User: The target is UPF0301 protein HK107_09735 from Parvularcula: MAQRTHPSIDLRSGLTGKMLVALPHLADTPFERSVCLICSHDEEHAFGVIVNKPMKGVSVAEMVQEMQIEATGEAVERPVQFGGPVDLQRGAVVHTLDYREEDTVIVTPEIGLTATKDALELICGKSTPPEKWLLIMGHAGWDGGQLEDEIKRNDWLSLDATASLVFGQTSKTWDQAMATLGVSDLGQFDGNESPMIRPN
The starting binder is a nanobody: QVQLVESGGGLVQPGGRLRLSCAASGFTSPISAMQWYRQSPGTERELVAAIIISIDKTDYGDSVKGRFTISRDNAKTTVYLEMNSLKPEDTATYYCSAFVDLRLYWGRGTQVTVSS

A model of the two together, with the target as the first chain:
Amino acid sequence: MAQRTHPSIDLRSGLTGKMLVALPHLADTPFERSVCLICSHDEEHAFGVIVNKPMKGVSVAEMVQEMQIEATGEAVERPVQFGGPVDLQRGAVVHTLDYREEDTVIVTPEIGLTATKDALELICGKSTPPEKWLLIMGHAGWDGGQLEDEIKRNDWLSLDATASLVFGQTSKTWDQAMATLGVSDLGQFDGNESPMIRPN
Amino acid sequence: QVQLVESGGGLVQPGGRLRLSCAASGFTSPISAMQWYRQSPGTERELVAAIIISIDKTDYGDSVKGRFTISRDNAKTTVYLEMNSLKPEDTATYYCSAFVDLRLYWGRGTQVTVSS
């Protein structure tokens, strides 16, 4: 019979509002050391964006030039984030919810995703931008059951998304997420089994 | 001298099939992902298919799902787009792209025309 109390996984509620933290099995893929914000997840599909991989060779200002948007302020030097390998020409703004519009997807109580020209103009200085924001190009997608299978085979760990992780310094995001999860519990899977004693 | 060269485009009748190829050369880092996009005059470029090379994970645009298949060769230098049950709406310039070392590269495109 059941030997331990386990949290029920409610597959109907999914992983919306969680972050997925790439485990070492994803080395040599585009997802290596990535942290992915799950923006929607239901029985047929999951959609997420990587938040910690700046793209090389393109700034926000350069990206929006093709849309005839002039960028000022932060956007001039801000890197664009690689959100995943799907549809790299399609952008979305991940942002704090001091801004929202009708098309904003509410990911958590603190975090929204908006893929409109108005949101792009906002972050580029047309008016006061959201307190925190990222321009994300591309995304990750999973067909039904696929994400759950990847978690079961240790491709990802999950945790609740927070503004501090999503909008933090990208070079530290993975390490901070793993620290939040108590990664020393997962063992040091490099095959060096020197026991790491965890304080109880 | 990195290059992506598309081939295999042409004129085909509705209900027909084509196979597009995209050959990658000159890259010094492993290719992380490759994609096919298409664009008709007066429209925005849209995703057709994508593959994450290291794990063969694929994705498709809604309008082509079930009709088109992306694949790669064993050497991982060429990707293919098998296009079946072609419709006039599939008429477009088809572009290959590659994502390498956090940078996106594009080919010059190949024309596909579906017309009776």
Where is the site?

Advisor: It lies mostly on target loops, spanning Thr29 to Phe31, Lys53 to Gly57, Phe82, and Pro85 to Gln89. All structures and outcomes here are computed predictions, and real binding may differ. Numbering runs sequentially along each chain, without an antibody scheme.

Each candidate is compared with the parent, the best design so far. The starting nanobody has no reliable placement on the target, so its residues have no assignable contacts.

User: Does glycine in place of the binder's Ser32, in CDR1, reduce the predicted hold?

Advisor: No, the modelled hold is about the same, and the parent stays. Glycine removes a hydroxyl and frees the backbone, but the placement remains uncertain.

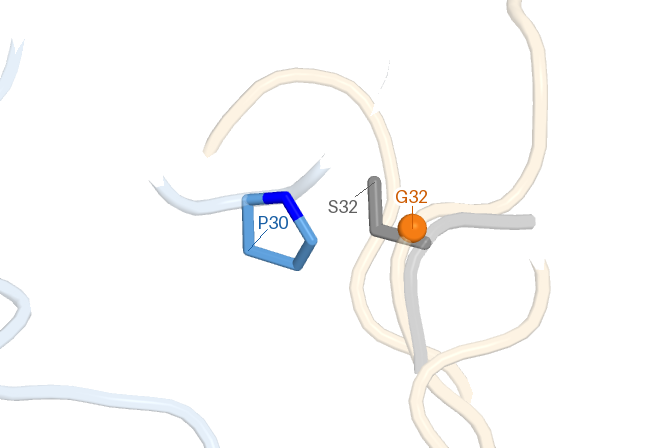
Glycine in place of Ser32 near target Pro30, with the old side chain gray, the new residue orange and the target blue. Throughout, dashed lines are the polar contacts of just the one model drawn; the discussion ignores those that don't recur across predictions.

User: What happens with glycine in place of Phe99, in CDR3?

Advisor: Predicted binding gets weaker. No clear pose emerges, though losing the ring may remove useful hydrophobic surface.

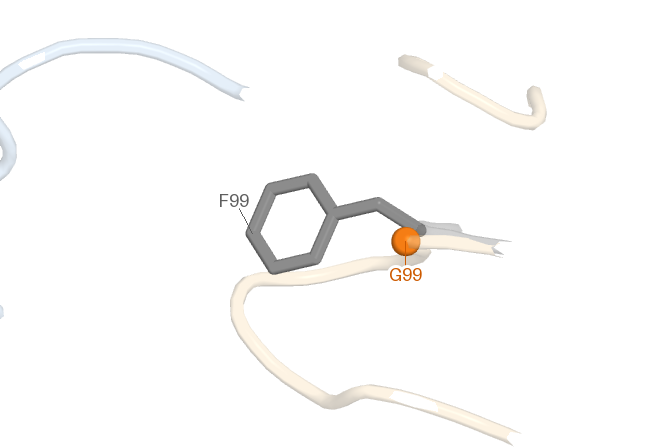
Glycine in place of Phe99, with the old binder laid onto the new pose and no target residue close enough to draw.

User: Does a candidate with asparagine in place of Asp101 and proline in place of Leu102, both in CDR3, gain or lose affinity?

Advisor: It is predicted to lose affinity, and its position stays unresolved. The lost charge or proline's constrained backbone could be responsible, but the two cannot be separated.

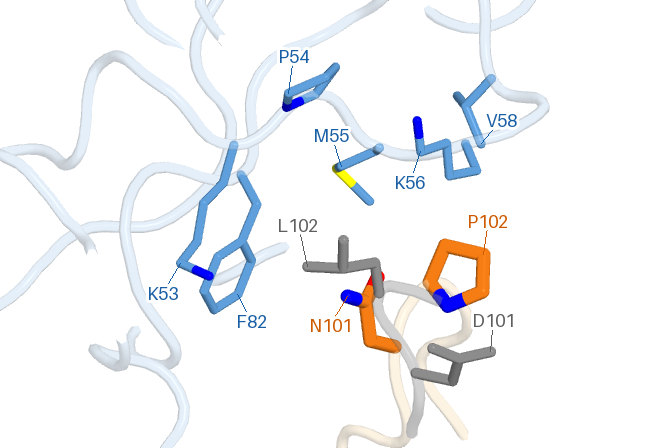
Asparagine in place of Asp101 and proline in place of Leu102, near target Lys53 to Lys56 and Phe82.

User: Before I order glutamate in place of Ser54, in CDR2, does it hurt binding?

Advisor: No, it is essentially neutral in the prediction. The added charge does not settle the pose, and the parent is kept.

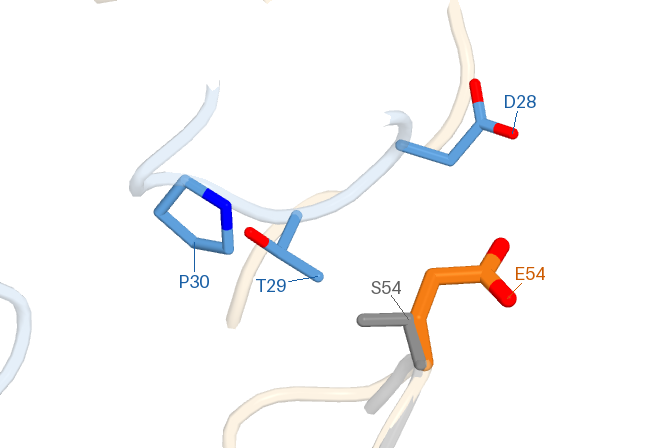
Glutamate in place of Ser54, near target Asp28, Thr29 and Pro30.

User: Does glycine in place of Ser54, together with asparagine in place of Asp101, loosen the hold?

Advisor: Yes, the computed hold is reduced, with no dependable contacts to explain it. Both candidates carrying Asn101 fare worse, which casts suspicion on that substitution without isolating it.

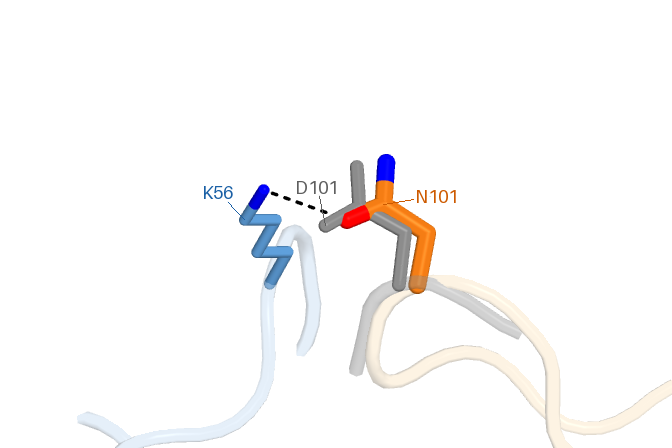
Asparagine in place of Asp101, near target Lys56.

User: What happens if we go with lysine in place of Leu102?

Advisor: Binding is expected to weaken. The pose is still uncertain, but a positive charge may be unwelcome at a site containing target Lys53 and Lys56.

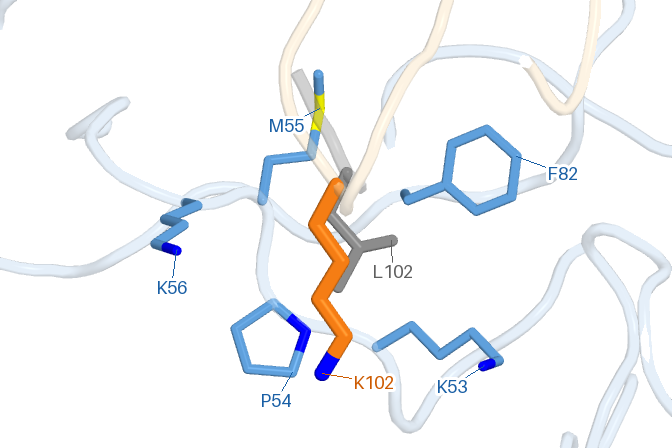
Lysine in place of Leu102, near target Lys53 to Lys56 and Phe82.

User: Explain whether tryptophan in place of Phe99 gains or loses affinity.

Advisor: It loses predicted affinity, again without a trustworthy pose. Since glycine also does worse, phenylalanine may be about the size this position accommodates.

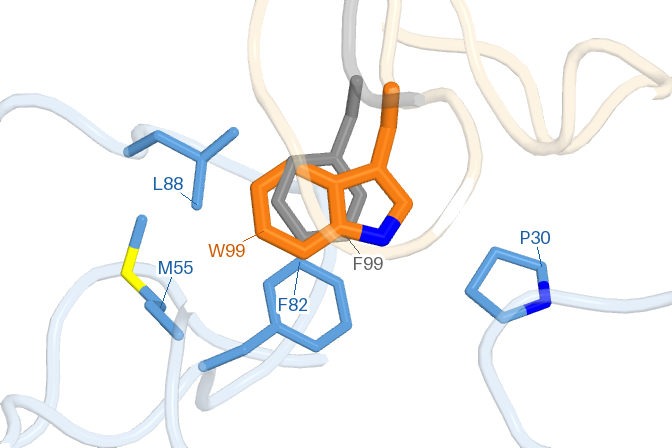
Tryptophan in place of Phe99, near target Pro30, Met55, Phe82 and Leu88.

User: Before I order leucine in place of Ile52 in CDR2, plus glutamine in place of Arg103 in CDR3, does the pair hurt?

Advisor: Yes, modelled binding suffers. One substitution shifts a side-chain branch and the other removes a charge, and no reliable contacts show which matters.

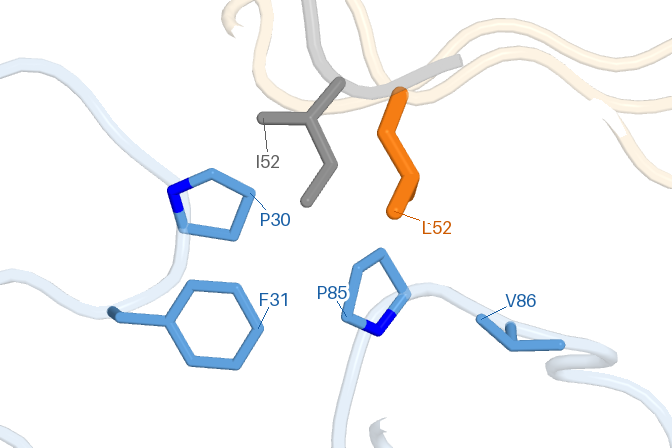
Leucine in place of Ile52, near target Pro30, Phe31, Pro85 and Val86.

User: Does serine in place of Arg103, alone, reduce the hold?

Advisor: Yes, the predicted hold is reduced, so the starting design remains the parent. The placement is unresolved, but arginine's length or charge may be useful.

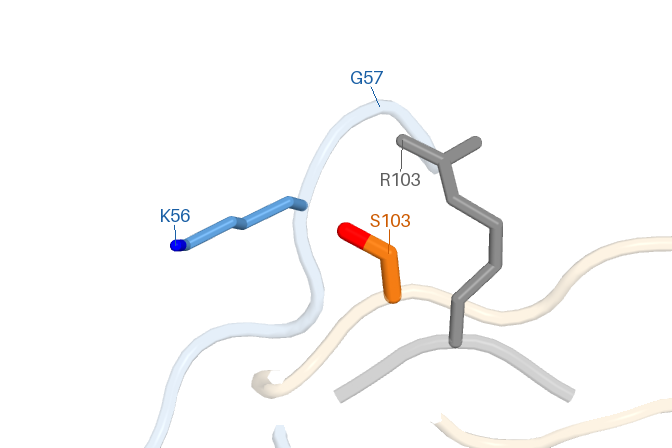
Serine in place of Arg103, near target Lys56 and Gly57.

User: What happens with aspartate in place of Ser32?

Advisor: Predicted binding improves greatly, and this candidate becomes the parent. The nanobody now takes a defined pose, although Asp32 only grazes target Pro30, too little to explain the gain. Since glycine is neutral here, the benefit probably comes from something aspartate adds.

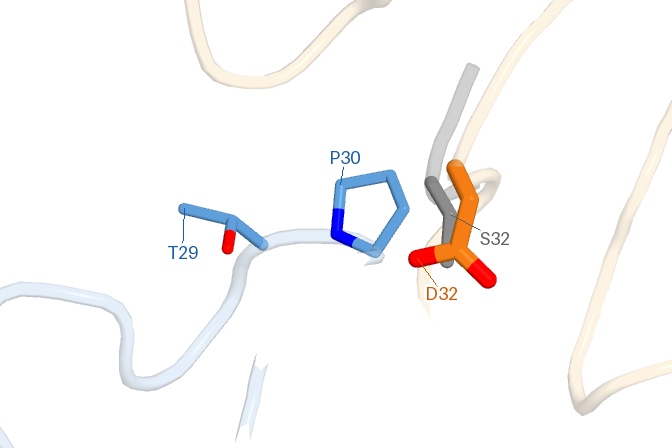
Aspartate in place of Ser32, near target Thr29 and Pro30.

User: Does tryptophan in place of Arg103 gain or lose affinity against this parent?

Advisor: Arg103 rests against target Lys56. The candidate is predicted to lose a great deal of affinity and is dropped. Trp103 touches target Lys56 and Gly57, while the binder's Leu104 trades target Leu88 for Met55. The bulky ring may push CDR3 out of a better arrangement.

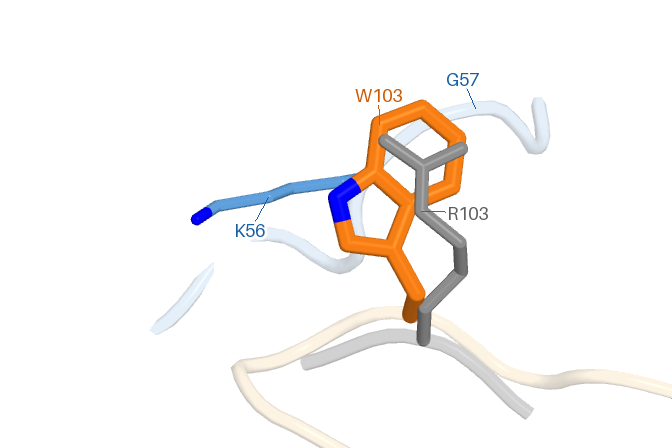
Tryptophan in place of Arg103, near target Lys56 and Gly57.

User: Before I order leucine in place of Ile55 in CDR2, with tyrosine in place of Leu102, does that hurt binding?

Advisor: Ile55 has no consistent target contact, while Leu102 lies against target Lys56 and Phe82 and shares a backbone-to-backbone hydrogen bond with Lys56. The pair is predicted to help, and both substitutions enter the parent.

Tyr102 keeps that bond, adds another to the backbone of target Pro30, and packs against Pro30, Lys53 and Phe82. Leu55 brushes target Phe31 and Pro85, and the binder's Ser54 gains contact with Pro30 as Ile52 loses it. A ring tipped with a hydroxyl plausibly suits this mix of nonpolar surface and exposed backbone, but neither substitution can take sole credit.

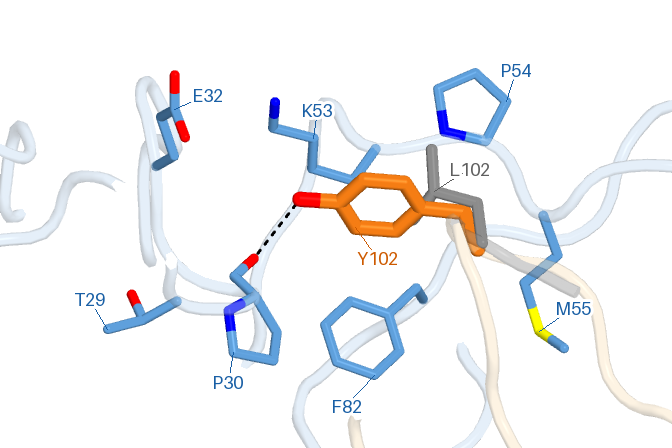
Tyrosine in place of Leu102, with target residues including Pro30, Lys53, Met55 and Phe82.

User: On this parent, does tryptophan in place of Arg103 reduce the hold?

Advisor: Arg103 still leans on target Lys56. The computed hold falls sharply with tryptophan, and the nanobody can no longer be placed reliably. The neighboring tyrosine apparently does not make the ring more acceptable.

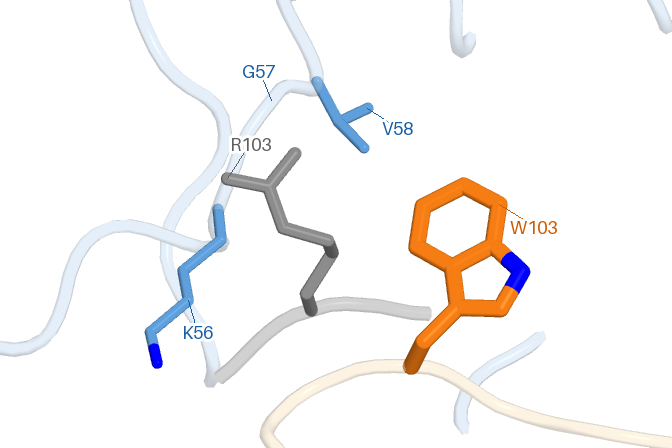
Tryptophan in place of Arg103, near target Lys56, Gly57 and Val58.

User: What happens if leucine goes in place of Arg103, where it meets target Lys56?

Advisor: Predicted binding gets much weaker and the pose becomes uncertain, so arginine stays. Small, aromatic and aliphatic replacements all do worse, suggesting a need for a long, charged side chain. Contact with a like-charged lysine does not itself explain that preference.

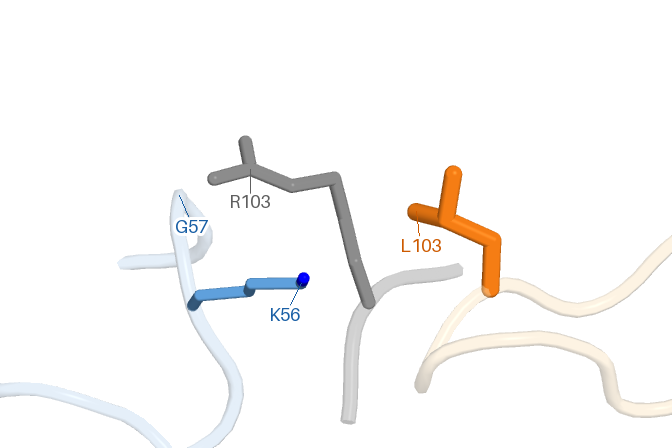
Leucine in place of Arg103, near target Lys56 and Gly57.

User: Explain whether phenylalanine in place of Ser54 gains or loses affinity.

Advisor: Ser54 touches only target Pro30. The candidate gains predicted affinity and becomes the parent. Phe54 spreads across target Thr29, Pro30, Phe31 and Pro85, and the binder's Phe99 now reaches Pro30 too. The ring probably covers a largely nonpolar patch that serine, glycine and glutamate are poorly suited to fill.

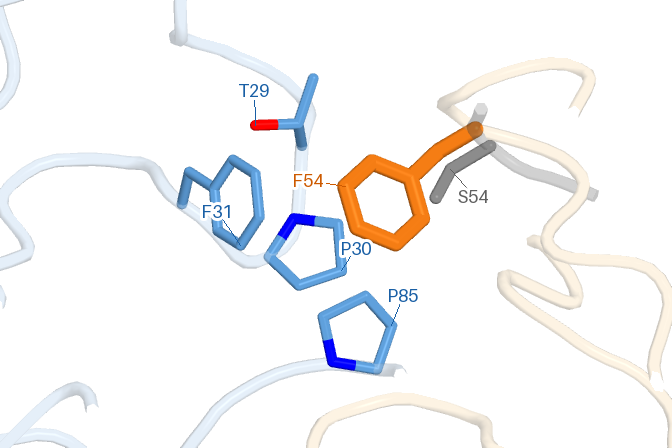
Phenylalanine in place of Ser54, near target Thr29, Pro30, Phe31 and Pro85.

User: Which design is best overall?

Advisor: The one carrying Asp32, Phe54, Leu55 and Tyr102: QVQLVESGGGLVQPGGRLRLSCAASGFTSPIDAMQWYRQSPGTERELVAAIIIFLDKTDYGDSVKGRFTISRDNAKTTVYLEMNSLKPEDTATYYCSAFVDYRLYWGRGTQVTVSS
It is predicted to bind far better than the start, with a confidently modelled interface.

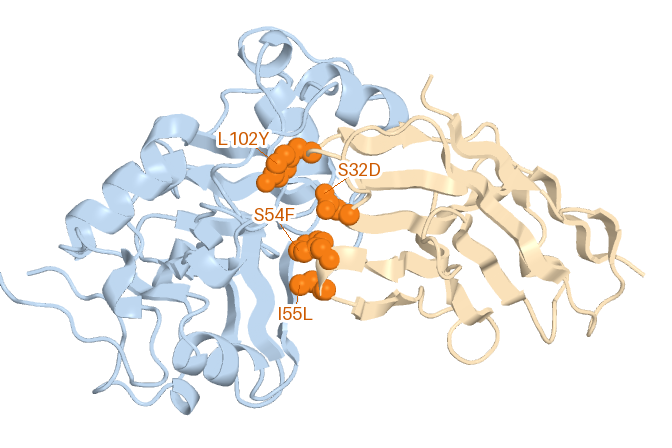
The whole final complex, with the target pale blue, the binder pale orange and the substituted side chains as orange spheres.

User: What does this target want from a binder?

Advisor: The predictions favor aromatic rings around target Pro30. The binder's Phe54 covers the patch with target Phe31 and Pro85, Phe99 spans Pro30, Met55, Phe82 and Leu88, and Tyr102 combines packing with hydrogen bonds to the target backbone. Aliphatic residues flank these rings, with Ile52 on target Pro85, Leu55 on Phe31, and Leu104 on Met55 and Leu88.

At target Lys56, they favor aspartate at binder position 101, which forms a salt bridge, and arginine at 103. Aspartate at 32 is strongly favored, though its contact with Pro30 does not reveal why.

The framework also contributes, at positions left untested. Tyr37 hydrogen-bonds to target Asp87 and the backbone of Leu88 and Gln89, Leu47 meets Asp87, and Trp106 meets Gln89.

The predictions argue most strongly against replacing Arg103, and also against glycine or tryptophan at 99 and lysine at 102. Leu52, Gly54, Asn101 and Pro102 appear only in unfavorable pairs, so their individual costs remain uncertain.